Side-chain swaps in a minibinder against a Pseudomonas DUF1652 protein

The target was a DUF1652 domain-containing protein from Pseudomonas.

Target sequence: MMTISFQEARQIIELSFVPLACECKEEEQGITVRLFHAQSGEPQLVVTAIAPERYASIRAISQLVLEIRQELSVAKLRKQMSYSL

Starting binder sequence: DEFLDALLRNNLDLETLSRMLTAFEAIFAAREAARRKAGEKPAEETSDDDEDERFLRYFREFIRRLANS

The predicted pose of the binder on its target:
Amino acid sequence: MMTISFQEARQIIELSFVPLACECKEEEQGITVRLFHAQSGEPQLVVTAIAPERYASIRAISQLVLEIRQELSVAKLRKQMSYSL
Amino acid sequence: DEFLDALLRNNLDLETLSRMLTAFEAIFAAREAARRKAGEKPAEETSDDDEDERFLRYFREFIRRLANS
Repeated sequence: MMTISFQEARQIIELSFVPLACECKEEEQGITVRLFHAQSGEPQLVVTAIAPERYASIRAISQLVLEIRQELSVAKLRKQMSYSL
Repeated sequence: DEFLDALLRNNLDLETLSRMLTAFEAIFAAREAARRKAGEKPAEETSDDDEDERFLRYFREFIRRLANS
């Protein structure tokens, strides 16, 4: 069974969300993933306390990336609806 | 089962899936390069029962089918 390290997980997450910039930090309770526009620095989403189990295998990190993508899509939709009203 | 649910909720985003696959393949290539530099034999690549390898093959095929639909 292949166990994915923090550095490998960081690479996967950062590559998966290009062209958005991504910062992944290892913290006491898990990792924090911060997504933001690279040029403006405008934050798009922050996900905290991601336990290592969430990225420890290829299947796990695939689900994690897709879940973060879904949260990003919801945040964008909510912002668009606010402006369209 | 949870993986399929995540795919459906993401509207089957082919671009994100393709980037994920590219990232996985880059990780495997870096691990292989590190083993060659250390002079180690690539014995672990021979496991046909590796759950992660089977999932990666499924993932590649799923992306291929989605791209053709």

All structures and outcomes described here were computed, and none was tested by experiment.

The first variant combined Met20→Tyr, Arg31→Asp and Phe55→Ala, and it ranked far worse than its parent, the starting design. In the parent, Met20 in helix 2 lay against target Ser62, Val65 and Leu66, Arg31 formed a salt bridge with target Glu8, and Phe55 in helix 3 covered target Ile58 and Arg59. The variant could not be placed reliably. Crowding by tyrosine, repulsion between aspartate and glutamate, and the missing phenyl ring were all plausible causes.

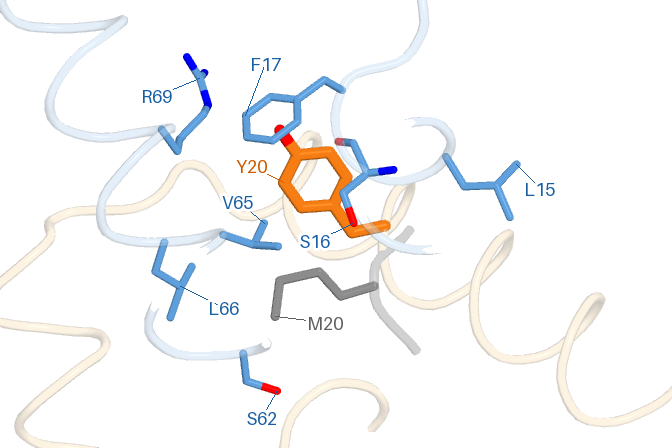
Met20→Tyr is overlaid on the parent's pose, with the old side chain gray, the new one orange, and target residues including Ser62, Val65 and Leu66 blue. These views use one predicted model apiece and draw its polar contacts as dashes; only those that persist from model to model count as bonds in the text.

Pairing Ala6→Val with Phe55→Asp lowered predicted affinity. Position 6 in helix 1 had little contact with the target before or after. Asp55 still touched target Ile58 and gained a salt bridge to target Arg59, while binder Asp13 lost its bridge to target Arg69. The new charge pair may have been a poor substitute for an aromatic ring beside a hydrophobic residue.

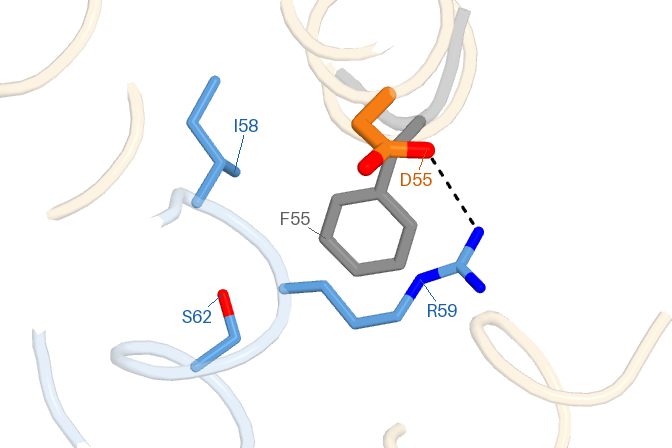
Phe55→Asp is shown with target Ile58, Arg59 and Ser62.

The swaps Asn10→Leu, Arg19→Gln and Ile27→Lys brought a large predicted loss. Binder Asn10 and Arg19 had both hydrogen-bonded to the target backbone, and Ile27 had rested against target Glu8, Gln11 and Ile12. No dependable pose emerged. A leucine side chain cannot hydrogen-bond, and lysine is costly to bury, so more than one swap could have contributed.

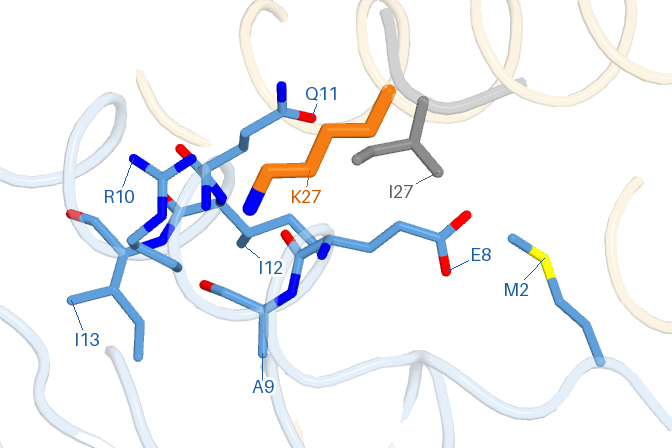
Ile27→Lys is overlaid on the parent's pose near target Glu8, Gln11 and Ile12.

On its own, Arg9→Glu left the ranking essentially unchanged, and the parent was kept. This helix 1 arginine had only grazed target Gln70, and the glutamate found no consistent partner. Tolerance of a charge reversal suggested a position outside the working interface.

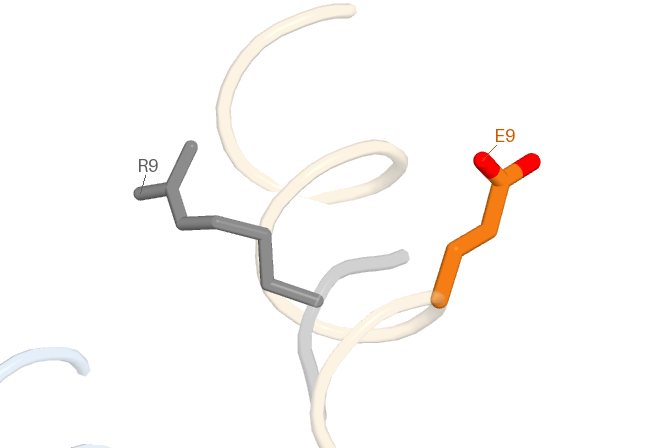
Arg9→Glu is shown with the parent laid onto the new pose and no target residue near enough to draw.

A variant carrying Leu7→Ala, Ile27→Ala and Asp50→Pro scored far below the parent. Leu7 had leaned on target Leu66 and Ile27 on the patch around target Ile12, whereas Asp50 sat in a loop without a steady partner. The new pose was uncertain. Trimming hydrophobic side chains on separate helices probably removed useful packing, although proline could also have strained the loop.

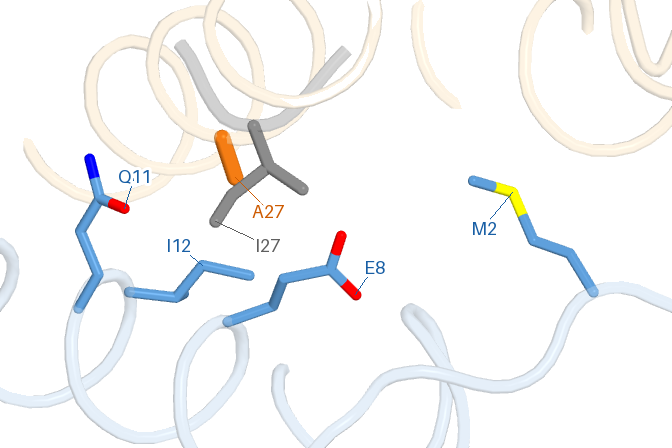
Ile27→Ala is shown with target Met2, Glu8, Gln11 and Ile12.

Together, Asp13→Gln and Phe55→Gly were predicted to destabilize the complex. The first removed the loop charge that had paired with target Arg69, and the second removed the ring lying over target Ile58 and Arg59. Glycine also tends to weaken helices. Without a trustworthy pose or separate variants, these effects could not be told apart.

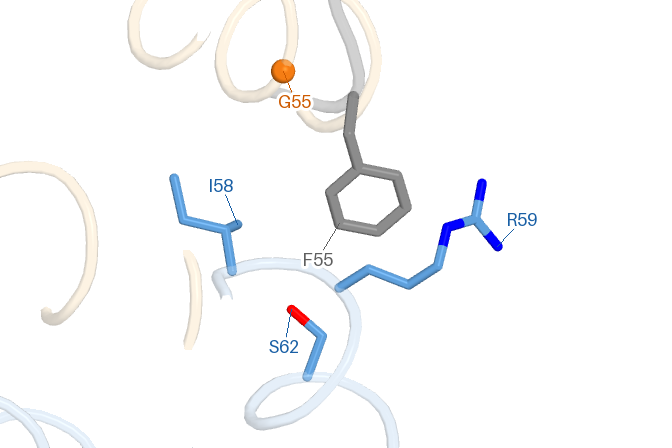
Phe55→Gly is overlaid on the parent's pose beside target Ile58, Arg59 and Ser62.

With Asn11→Gly, Asp48→Glu and Asp52→Asn, predicted affinity was higher, and this variant became the parent. In the binder's loops, Glu48 reached target Met1, and Leu12, beside the new glycine, settled against target Val65 and Arg69. Asn52 in helix 3 gave up the aspartate's hydrogen bond to the backbone of target Met2, and the salt bridge from binder Asp13 also disappeared. Glycine may have eased the turn after helix 1, but no swap could be credited alone.

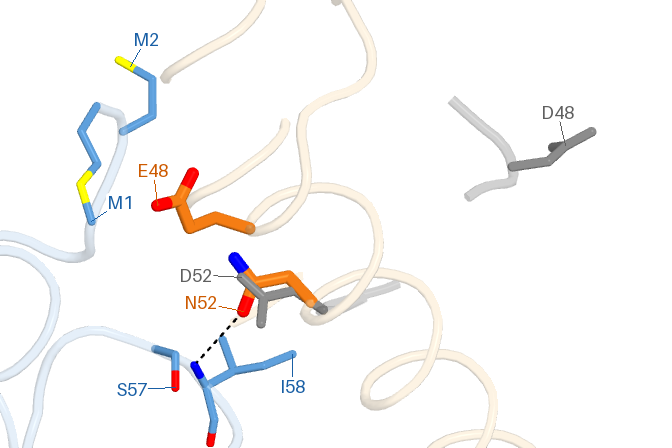
Asp52→Asn and Asp48→Glu are shown with target Met1, Met2, Ser57 and Ile58.

Introducing Leu12→Tyr, Arg35→Tyr and Phe59→Asn made the design rank far worse. Leu12 had fitted against target Val65 and Arg69, while binder Arg35 and Phe59 had only skimmed the target. The variant had no reliable placement. Tyrosine may have been too bulky at position 12, or asparagine at 59 may have weakened the binder's own hydrophobic packing.

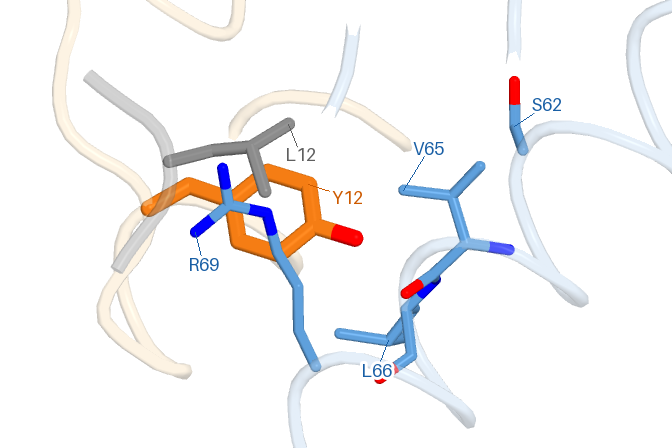
Leu12→Tyr is shown with target Ser62, Val65, Leu66 and Arg69.

The combination of Asn10→Phe, Arg19→Ile and Leu56→Arg gave a predicted loss. Phe10 spread across target Leu66, Arg69, Gln70 and Ser73, Ile19 met target Leu15, and Arg56 stayed against target Ile58. However, binder Leu12 slipped off target Val65, and Glu48 left target Met1. These losses, or the new charge beside the target's isoleucine, may have outweighed the broader packing.

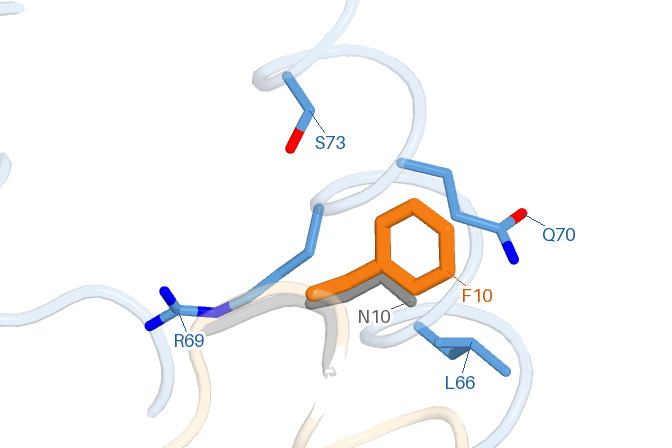
Asn10→Phe is shown with target Leu66, Arg69, Gln70 and Ser73.

After Phe3→Trp, Arg31→Val and Asn52→Glu, predicted affinity was much lower. Phe3 in helix 1 had lain against target Ser62 and Gln63, and Asn52 had been near target Ser57 and Ile58. Arg31 had bonded to target Glu8 and the backbone of target Thr3, which a valine side chain cannot do. That loss was a reasonable suspect, but there was no credible pose to check it against.

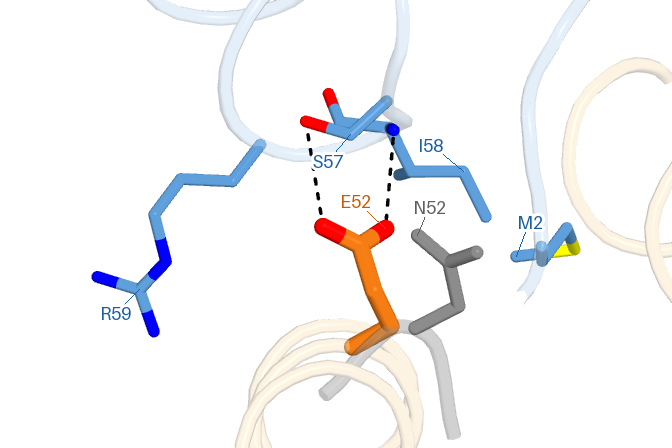
Asn52→Glu is shown with target Met2, Ser57, Ile58 and Arg59.

The variant with Phe28→Lys, Arg31→Ile and Glu48→Met scored below the parent. Lys28 and Ile31 both touched target Met2, but position 28 left target Ile58, position 31 lost its bonds to target Thr3 and Glu8, and Met48 had no lasting contact. Extra packing by binder Met20 and Phe24 apparently did not compensate.

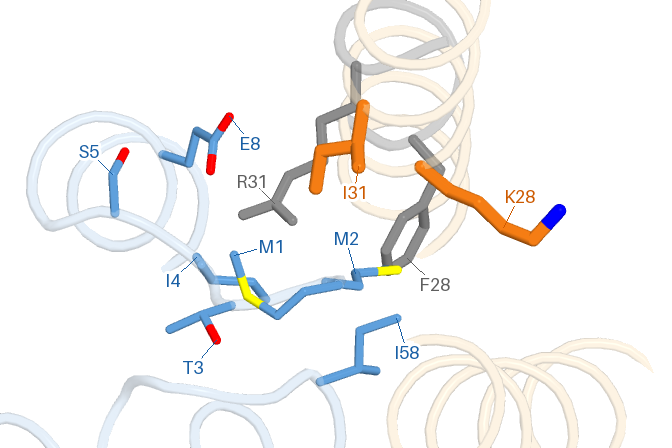
Arg31→Ile and Phe28→Lys are shown with target residues including Met2, Thr3, Glu8 and Ile58.

Leu12→Ala with Phe28→Gln ranked about level with the parent and was not carried forward. Ala12 kept contact with target Arg69 but not Val65, and Gln28 lost hold of target Ile58. Meanwhile, binder Leu7 and Met20 picked up target Val65, and Phe24 reached target Ile61. Neighboring side chains thus seemed able to make up for the lost packing.

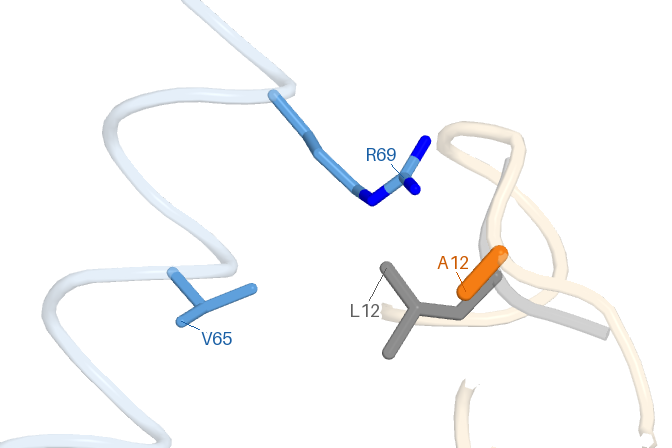
Leu12→Ala is shown with target Val65 and Arg69.

The single swap Phe59→Tyr ranked worse. Either ring, projecting from helix 3, made only glancing contact with target Ser62. Elsewhere, binder Ala6 lost target Leu66 while other contacts formed, so the interface offered no clear explanation. The added hydroxyl may have fitted poorly within the binder itself.

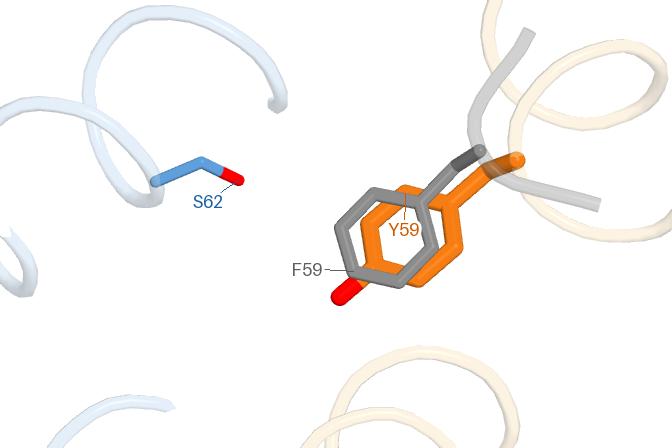
Phe59→Tyr is shown with target Ser62.

Phe24→Met and Ile27→Val together produced a predicted gain, and both passed into the new parent. These helix 2 positions kept their partners, Met24 against target Ile12 and Ile58, and Val27 against target Glu8 and Ile12. Binder Asn52 gained a hydrogen bond to the backbone of target Met2, while Glu48 left target Met1. Slimmer side chains that remained hydrophobic may have let the helix seat more comfortably.

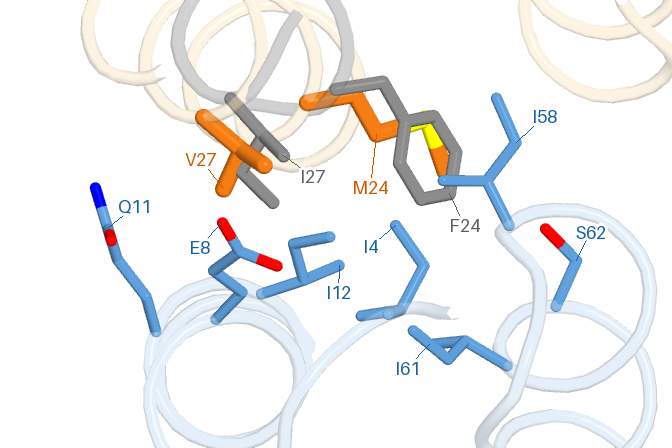
Phe24→Met and Ile27→Val are shown with target residues including Glu8, Ile12 and Ile58.

With Ala23→Gly alone, the variant scored above the parent and replaced it. The alanine had pressed on target Ile12, whereas glycine only brushed target Ile12 and Leu15. New packing appeared farther away, with binder Phe3, Leu7 and Leu12 meeting target Arg59, Ser62 and Leu66, respectively. Although glycine usually costs helix stability, removing the methyl group may have let the binder settle toward these residues.

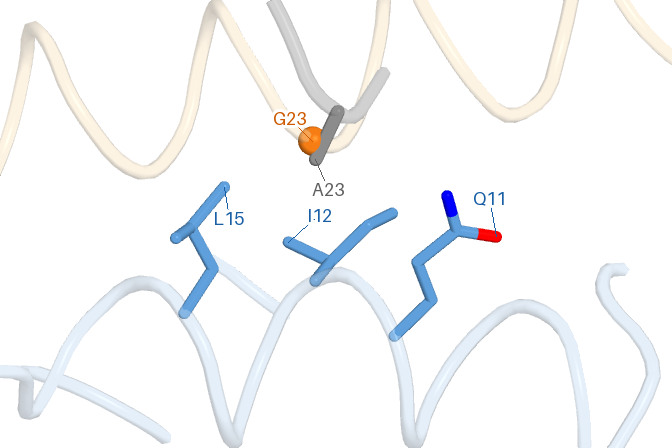
Ala23→Gly is shown with target Gln11, Ile12 and Leu15.

The set Asp1→Glu, Leu12→Gln and Asp50→Asn was predicted to destabilize the complex. Glu1 did not keep the aspartate's salt bridge to target Arg59, and Gln12 abandoned the leucine's seat on target Val65, Leu66 and Arg69. Position 50 had been marginal already. Binder Asp13 regained its salt bridge, but this apparently could not offset the losses, which extended along helix 1.

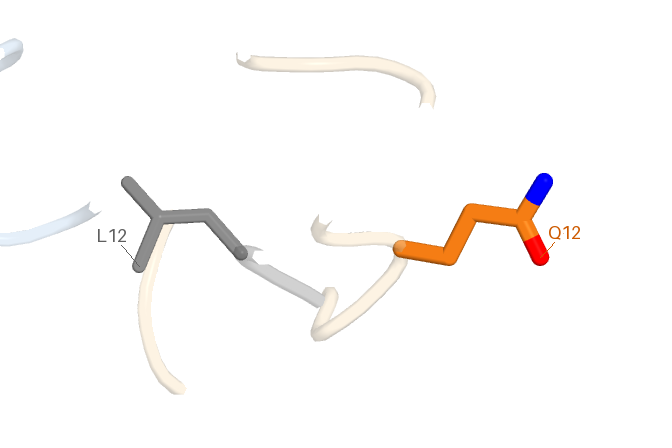
Leu12→Gln is shown with the parent laid onto the new pose and no target residue within drawing range.

Phe3→Tyr by itself lowered predicted affinity. The phenylalanine had rested on target Arg59 and Ser62, but tyrosine merely grazed target Gln63. Binder Leu7 and Asn10 also lost contact with target Ser62 and Leu66, respectively. The hydroxyl probably did not fit where the ring had sat, disturbing the rest of helix 1.

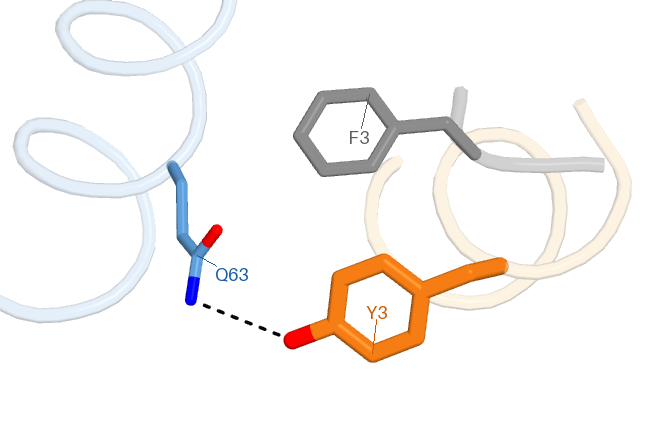
Phe3→Tyr is shown near target Gln63, with the parent laid onto the new pose.

A variant with Thr22→Ile, Ala26→Gln and Glu53→Ile ranked better, and all three swaps were kept. Ile22 offered target Leu15 a more hydrophobic partner than threonine, and Gln26 was long enough to hydrogen-bond to target Gln11, which alanine had scarcely reached. Binder Phe28 also gained contact with target Ile4. Position 53 had no steady target partner either way, so the helix 2 swaps were the likelier contributors, though neither was tried alone.

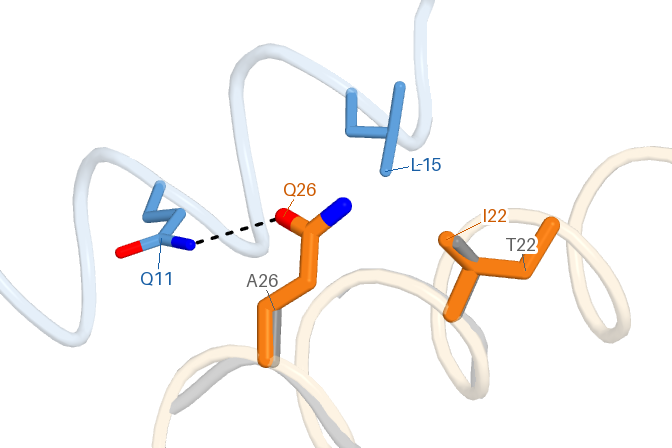
Thr22→Ile and Ala26→Gln are shown with target Gln11 and Leu15.

That variant was the best design overall, ranking far better than the start and having a confidently predicted interface. It carried Asn11→Gly, Thr22→Ile, Ala23→Gly, Phe24→Met, Ala26→Gln, Ile27→Val, Asp48→Glu, Asp52→Asn and Glu53→Ile.

Final binder sequence: DEFLDALLRNGLDLETLSRMLIGMEQVFAAREAARRKAGEKPAEETSEDDENIRFLRYFREFIRRLANS

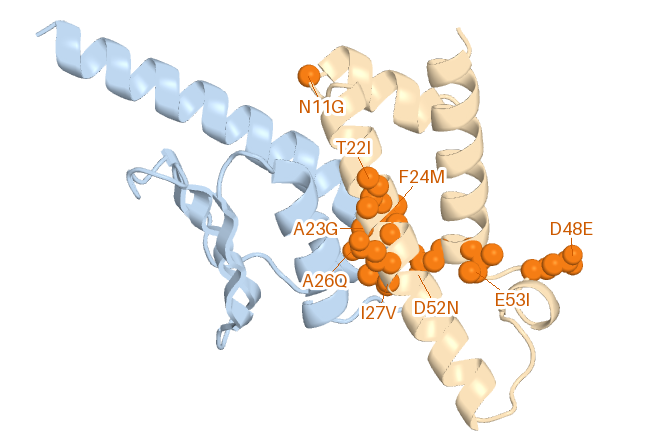
The whole final complex is shown with the target pale blue, the binder pale orange, and side chains that differ from the start as orange spheres.

For this target, the predictions favored a hydrophobic helix 2 face of modest bulk. Binder Met20, Met24 and Val27 surrounded target Ile12, Ile22 met target Leu15, and position 23 did better with no side chain. Around this center, binder Phe3, Leu7 and Leu12 covered the target helix from Arg59 to Arg69, and Phe28 and Phe55 lay on target Ile58, although positions 12 and 28 tolerated alanine and glutamine together. Polar residues completed the modelled interface: binder Arg31 paired with target Glu8, Asp1 with target Arg59, Gln26 with target Gln11 and Thr16 with target Arg69, while Arg19 and Asn52 bonded to the target backbone.

The predictions most clearly disfavored tyrosine in place of binder Phe3 or Phe59, since each was tried alone. Every variant that replaced binder Arg31 or Phe55, or put lysine or alanine at position 27, also ranked worse, though always in company with other swaps. Overall, the models favored keeping that arginine and those phenyl rings while adjusting the fit of helix 2 in small steps.